Scientist: Which surface of the target does this antibody Fv cover? The target is a DUF1311 domain-containing protein from Sphingomonadales.

Target sequence: MILLTLLAAAQTQTIDCDNAVTQSAMTQCARQSFAKADALLNAEYRQTMAIMRKLDAEPGSHPAGDTRPGYAAALTEAQRAWIAFRDAHCRTMGYQMRGGSAEPMLVWGCRETLTRDRTEQLIDLRKN

Starting design: VH: QVQLQESGPGLVKPSETLSLTCTVSGFSVSSADQHWVRQAPGKGLEWLGVIYYRGRTKYNTPFTSRLTISVDTSKNQFSLKLSSVTAADTAVYYCARVGLDFDVHWGQGTLVTVSS VL: EIVLTQSPDFQSVTPKEKVTITCRASQSSIFFLHWYQQKPDQSPKLLIKHLLVLDSGIPSRFSGSGSGTDFTLTINSLEAEDAATYYCQQSKNRPYTFGQGTKLEIK

Modelled complex:
Amino acid sequence: MILLTLLAAAQTQTIDCDNAVTQSAMTQCARQSFAKADALLNAEYRQTMAIMRKLDAEPGSHPAGDTRPGYAAALTEAQRAWIAFRDAHCRTMGYQMRGGSAEPMLVWGCRETLTRDRTEQLIDLRKN
Amino acid sequence: QVQLQESGPGLVKPSETLSLTCTVSGFSVSSADQHWVRQAPGKGLEWLGVIYYRGRTKYNTPFTSRLTISVDTSKNQFSLKLSSVTAADTAVYYCARVGLDFDVHWGQGTLVTVSS
Amino acid sequence: EIVLTQSPDFQSVTPKEKVTITCRASQSSIFFLHWYQQKPDQSPKLLIKHLLVLDSGIPSRFSGSGSGTDFTLTINSLEAEDAATYYCQQSKNRPYTFGQGTKLEIK
């Protein structure tokens, strides 16, 4: 009870990352930076999904006899697989410091990197 | 193993266009980000720009009006064109690939001299 | 644009000594801070990525550390082959930027 309350309070605190000098503060900064990247990805995913739905609605977008998913369904499947990959891969990357105080920071930094890269991939897909 | 090799003329006249090609082996240009970096003699490293595998680019601000980076997936190559060159553009030009988990590979670099 | 400022510009050092090189960023760059070694007439060689992770094949005498906007490359016991110019580099934002370099010479 008390431990969960302390963790929740710490997770909601915004810190000045230019002055983050403890490992705990640097890890919170990495989480915070990931949250910003995740929000940008979600915004881009919505724009890209809107384009995919327009493609599904166009006359002649579905070849005769093709039983595969439409554009929007294929993107949904790809995004779910990508999230599973991101989180599993970044766990492995964090294991370079497994059990050490820097491990969570590596995990969040890895997640941010992959999330920023995914946003760029979706922008490329939308603007094709 | 990934290898990158720059090629192109070593001497370019002022006001003309500097044109370089990077040939990639051991990896597809369409599966990573491709970068250009330069280093003037006796100076530090200066990032020029990047091309993403589907052709979208981002350039360093001073070069936005003069720089073009392109990719040729059929030849596994990407290229740099820098227009309206001056002596200030004399440098060693490097191509580089940045892959997953900051897996970085550099070419050998090629010196380009801008002189009359 | 994130500006990286290295210190010192030049350091003359004795073999076996501990060497530190600093890099100060205009914005927090922690996970996105990397270190390169460059010898004359060679391309840059990645030493340390993501603040503190040694690149493959890099000797364990090299280490990276830092917090906030202040970062350090450490060579615990300098060897003659470590005479080179060292650059920090950030990959947090485009454009990528490099520090101005720190040249190490052997006394």

Colleague: A mostly helical surface with a loop at its edge. The structures and outcomes here are all computed predictions, untested by experiment. Numbering runs sequentially along each chain, not by an antibody scheme.

Scientist: Is light-chain L51M enhancing, neutral or detrimental for affinity?

Colleague: Strongly enhancing, by prediction, so this candidate becomes the working design. In CDR-L2, leucine only grazes target M105, whereas methionine settles against it, probably thanks to its longer, flexible side chain. Nearby, light-chain I30 gains target C29, while light-chain F31 loses target C110.

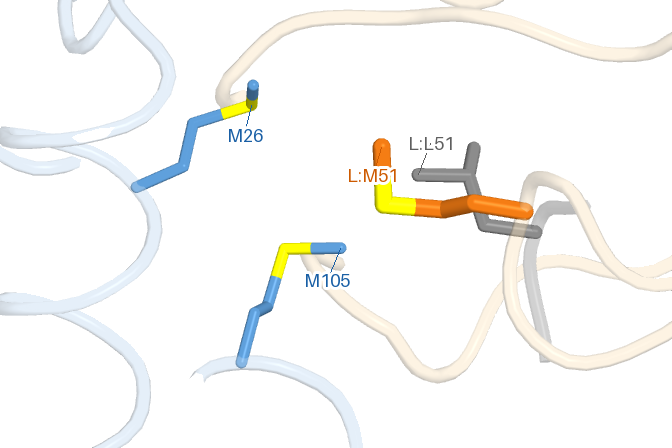
Light-chain L51M, with the old side chain gray, the new one orange, and target M26 and M105 blue. Throughout, dashed lines are the polar contacts of just the one model drawn; the text counts only contacts that most of the models share.

Scientist: Is the effect of heavy-chain R54W positive, negative or null?

Colleague: Positive in the prediction, and it joins the working design. The CDR-H2 arginine rests against target D124. Tryptophan hydrogen-bonds to that aspartate and lies across target D117, E120 and Q121, suggesting that a broad ring suits this polar helix. Heavy-chain Y53 also gains a hydrogen bond to target Q121.

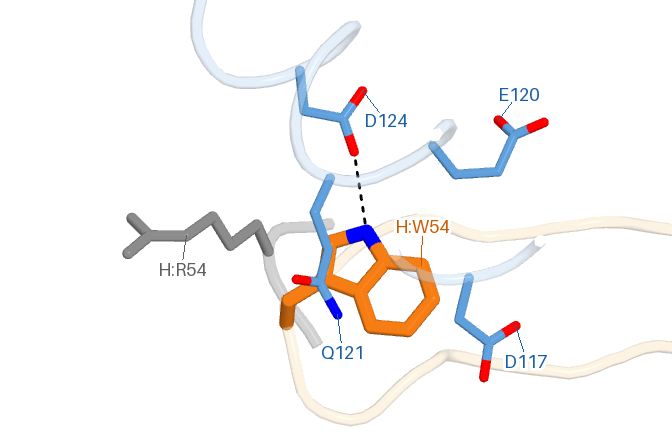
Heavy-chain R54W with target D117, E120, Q121 and D124.

Scientist: Briefly, how does light-chain I30V change binding?

Colleague: It erodes predicted binding, so isoleucine stays. This CDR-L1 residue touches target M26, C29 and M105. Valine keeps the methionines but misses the cysteine, and is probably too small to fill this hydrophobic patch.

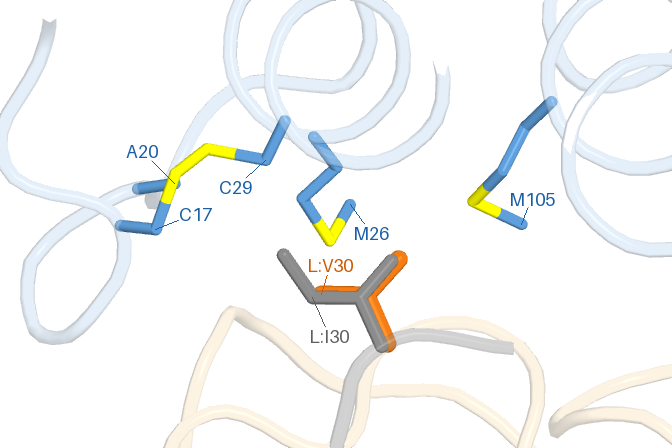
Light-chain I30V with target M26, C29 and M105.

Scientist: Give me a call on heavy-chain D101F: keep, cut or indifferent?

Colleague: Indifferent; modelled binding is flat, and aspartate stays. In CDR-H3, phenylalanine retains contact with target H89 and M93 and adds T92, but gives up the side-chain hydrogen bond to H89. The backbone of heavy-chain L100 bonds to that histidine instead, which may compensate.

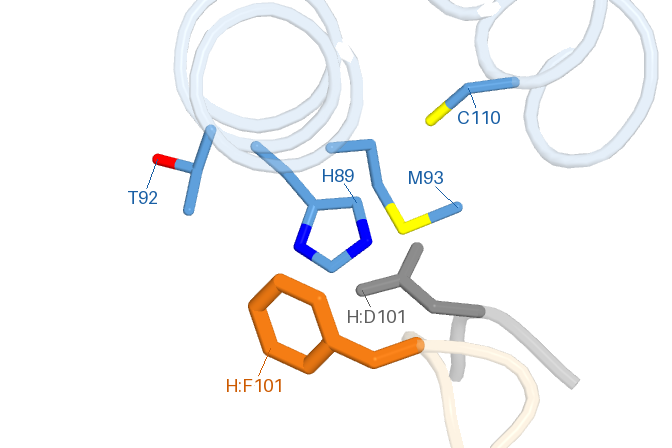
Heavy-chain D101F with target H89, T92 and M93.

Scientist: Imagine the working design with only light-chain K49A changed. How does its affinity compare?

Colleague: It is predicted to be comparable, so the mutation is left out. This framework lysine merely brushes target Q96, and alanine makes no lasting contact, so there seems little to lose.

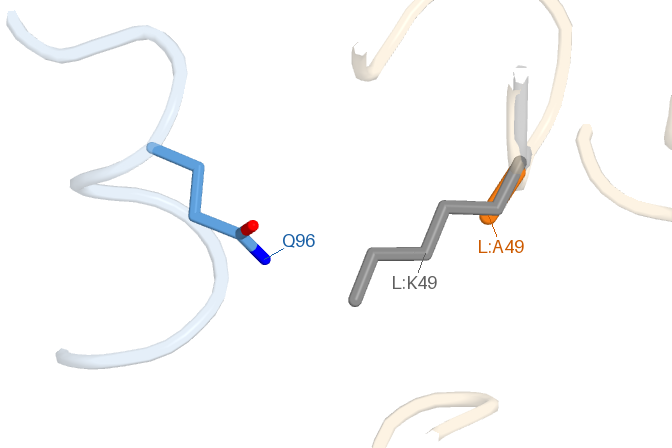
Light-chain K49A with target Q96.

Scientist: How would you classify heavy-chain Y52K + K58H?

Colleague: As enhancing predicted affinity, and both enter the working design. In CDR-H2, the tyrosine hardly reaches target D117, while the new lysine forms a salt bridge with it. At position 58, histidine replaces a salt bridge to target E120 with a hydrogen bond. That glutamate also loses its bridge to heavy-chain R56 and gains one with light-chain R94. Charges may be better matched along this acidic helix, but neither mutation can be credited alone.

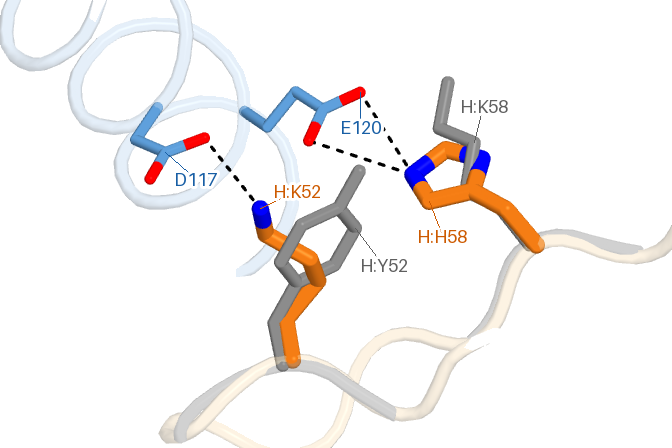
Heavy-chain Y52K + K58H with target D117 and E120.

Scientist: On this new background, is heavy-chain D101F positive, negative or null?

Colleague: Null, as computed, so aspartate remains. The ring again adds target T92 and gives up the hydrogen bond to H89. Light-chain F31 and H50 lose target M93, so gains and losses may cancel.

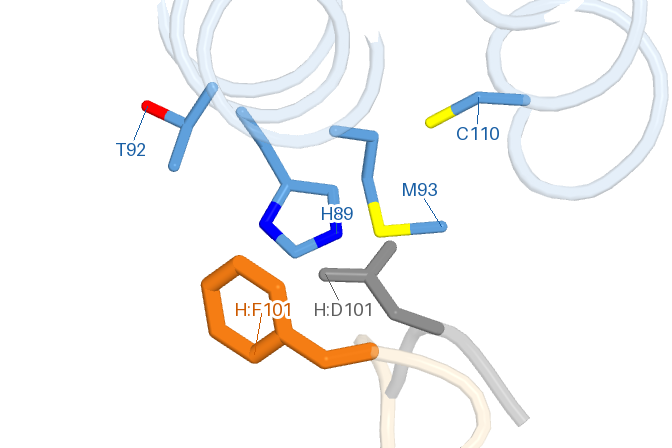
Heavy-chain D101F with target H89, T92, M93 and C110.

Scientist: What does light-chain L52F do to binding?

Colleague: It leaves predicted binding as is, and leucine stays. This CDR-L2 position already meets target M97 and A102. Phenylalanine reaches M105 too, but leucine apparently supplies enough hydrophobic surface.

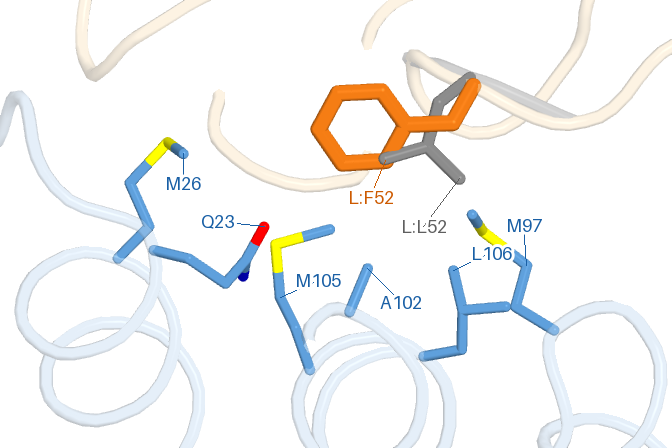
Light-chain L52F with target M97, A102 and M105.

Scientist: Keep, cut or indifferent for heavy-chain D101S + light-chain S91T?

Colleague: Indifferent; expected binding is level, and neither is adopted. Heavy-chain S101 only skims target H89 and M93, losing aspartate's hydrogen bond, though the heavy-chain L100 backbone again bonds to H89. Light-chain position 91, in CDR-L3, has no stable target contact with either side chain.

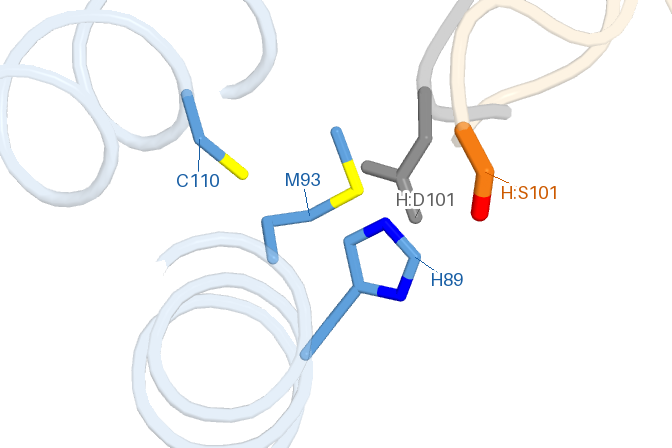
Heavy-chain D101S with target H89, M93 and C110.

Scientist: Suppose the only difference is heavy-chain Y53Q. How does affinity compare?

Colleague: Roughly unchanged in the prediction, so tyrosine stays. Its hydrogen bond from CDR-H2 to target Q121 disappears, and glutamine finds no steady partner. That bond is probably worth little, as is common where water can substitute.

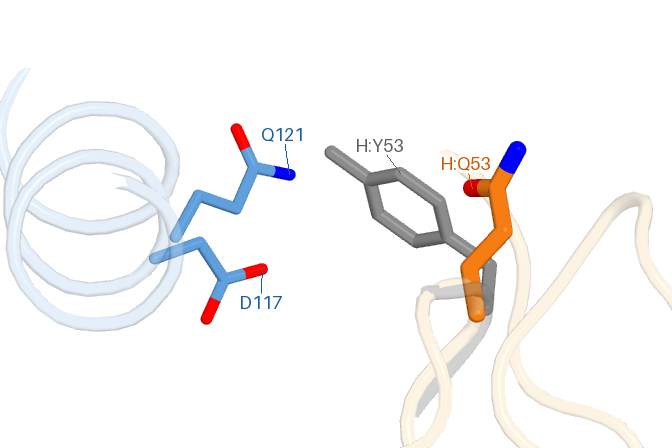
Heavy-chain Y53Q with target D117 and Q121.

Scientist: Is heavy-chain W54L + H58N enhancing, neutral or detrimental?

Colleague: Detrimental to predicted affinity, so both are dropped. Leucine touches only target D124, losing tryptophan's hydrogen bond and its spread over D117, E120 and Q121. Asparagine loses histidine's hydrogen bond to target E120. Either loss could contribute, and this candidate cannot separate them.

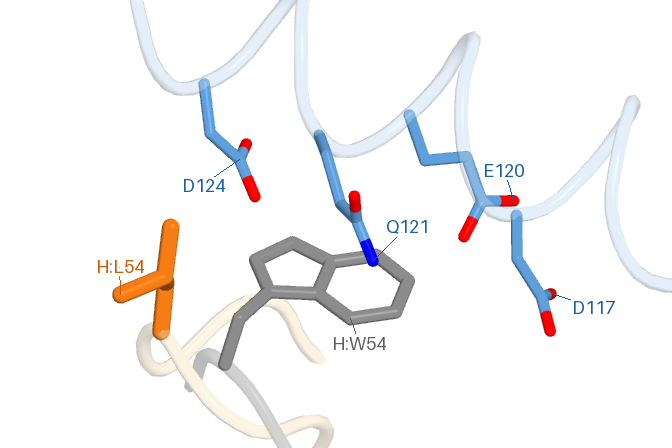
Heavy-chain W54L with target D117, E120, Q121 and D124.

Scientist: Positive, negative or null for light-chain I30F?

Colleague: Null, by prediction, and isoleucine remains. Phenylalanine keeps target M26 but loses C29 and M105, and light-chain M51 loses that same M105. So losing C29 cannot alone explain the valine result. Perhaps bulk compensates here, or the contact light-chain F31 regains with target C110.

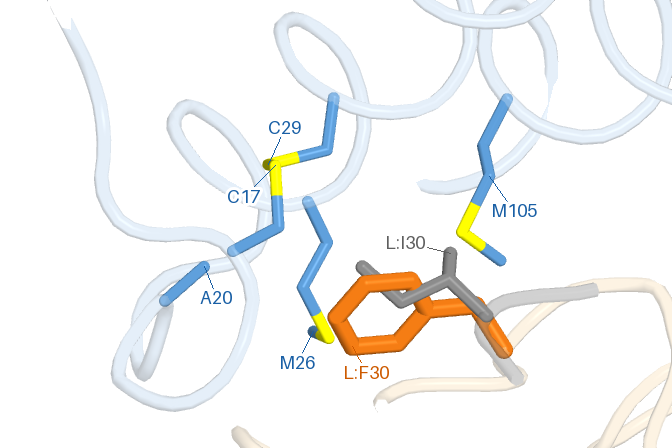
Light-chain I30F with target M26, C29 and M105.

Scientist: How does heavy-chain D33N + L100D affect binding?

Colleague: It weakens modelled binding, and neither is kept. Asparagine in CDR-H1 removes a negative charge near target D117, which ought to help. In CDR-H3, however, leucine lies against target H89, while aspartate scarcely reaches H89 or L114. Replacing hydrophobic packing with a charge is the likelier cost, though the pairing leaves that unproven.

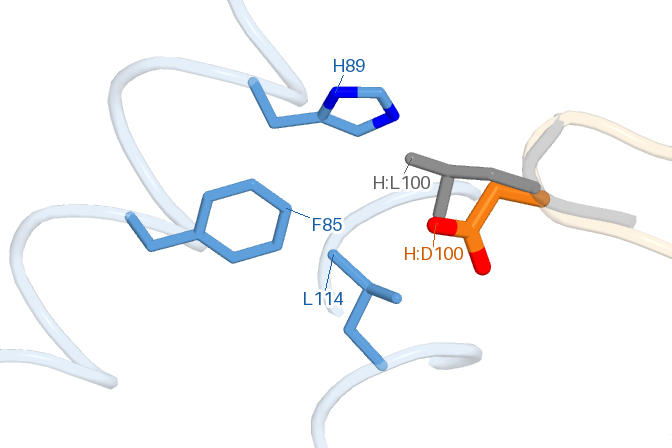
Heavy-chain L100D with target F85, H89 and L114.

Scientist: What is your call on light-chain R94T?

Colleague: Indifferent; computed binding is flat, so arginine stays. CDR-L3 loses its salt bridge to target E120, but heavy-chain R56 takes it over, and light-chain N93 hydrogen-bonds to target R116. The neighbours seem to cover the loss.

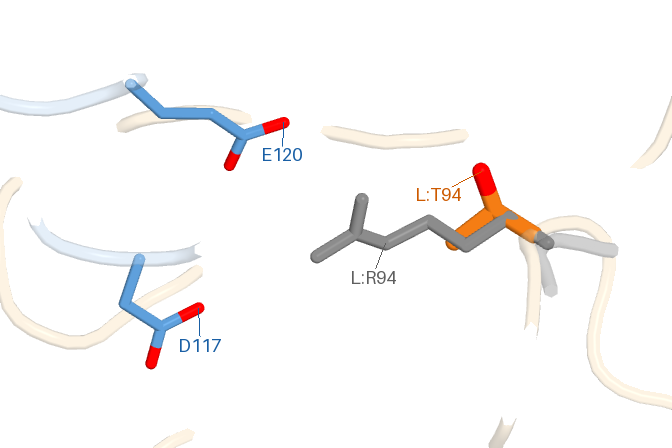
Light-chain R94T with target D117 and E120.

Scientist: Picture a candidate with heavy-chain D101F + light-chain I30F. How does it compare?

Colleague: Its predicted affinity is similar, and the working design stands. Heavy-chain F101 adds target T92 and forfeits the hydrogen bond to H89. Light-chain F30 keeps target M26 and exchanges C29 and M105 for C17. Each is neutral alone, and together they show no synergy.

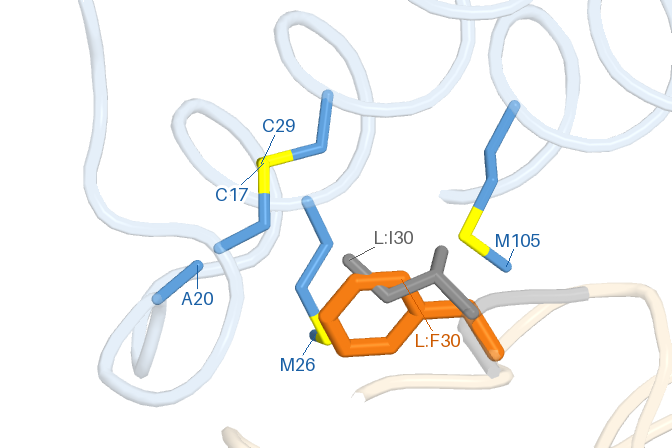
Light-chain I30F with target C17, M26, C29 and M105.

Scientist: How would you classify light-chain V53S?

Colleague: Neutral in the prediction, so valine stays. From CDR-L2 it leans on target Q96 and L106, whereas serine hydrogen-bonds to Q96. This partly polar spot appears to accept either chemistry.

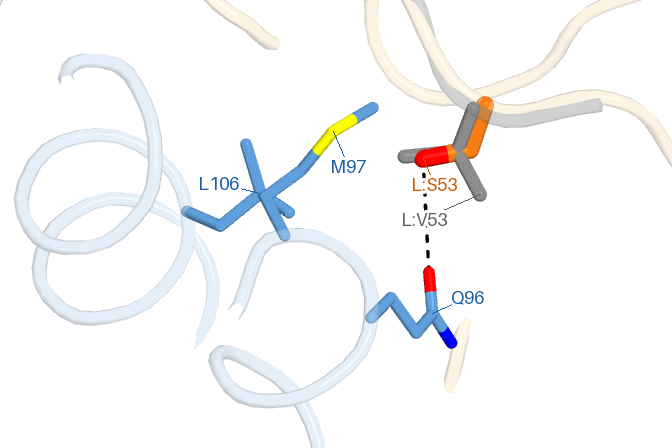
Light-chain V53S with target Q96, M97 and L106.

Scientist: Which candidate ranks highest overall?

Colleague: The one carrying light-chain L51M and heavy-chain Y52K + R54W + K58H. It ranks far above the start in the predictions, and its interface is modelled with confidence.

Final design: VH: QVQLQESGPGLVKPSETLSLTCTVSGFSVSSADQHWVRQAPGKGLEWLGVIKYWGRTHYNTPFTSRLTISVDTSKNQFSLKLSSVTAADTAVYYCARVGLDFDVHWGQGTLVTVSS VL: EIVLTQSPDFQSVTPKEKVTITCRASQSSIFFLHWYQQKPDQSPKLLIKHMLVLDSGIPSRFSGSGSGTDFTLTINSLEAEDAATYYCQQSKNRPYTFGQGTKLEIK

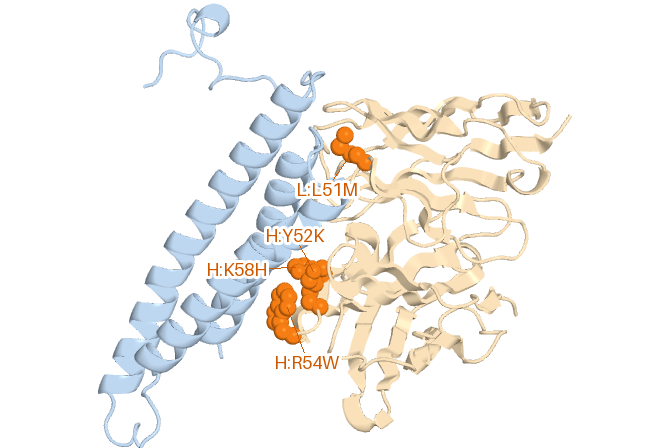
The whole final complex, with the target pale blue, the binder pale orange, and side chains that differ from the start as orange spheres.

Scientist: So what does this target want from a binder?

Colleague: Around target M26 and M105, the predictions favor hydrophobic side chains with enough reach: methionine at light-chain 51, and isoleucine or phenylalanine at light-chain 30. Along the acidic helix from target D117 to D124, they favor tryptophan at heavy-chain 54, with heavy-chain K52 and H58 as a pair. Against target H89, they lean toward keeping heavy-chain L100.

They disfavor shrinking light-chain I30 to valine, and the heavy-chain pairs W54L + H58N and D33N + L100D. Heavy-chain 53 and 101 and light-chain 49, 52, 53 and 94 tolerate the substitutions tried, and extra aromatic bulk at heavy-chain 101 or light-chain 30 or 52 brings no predicted gain.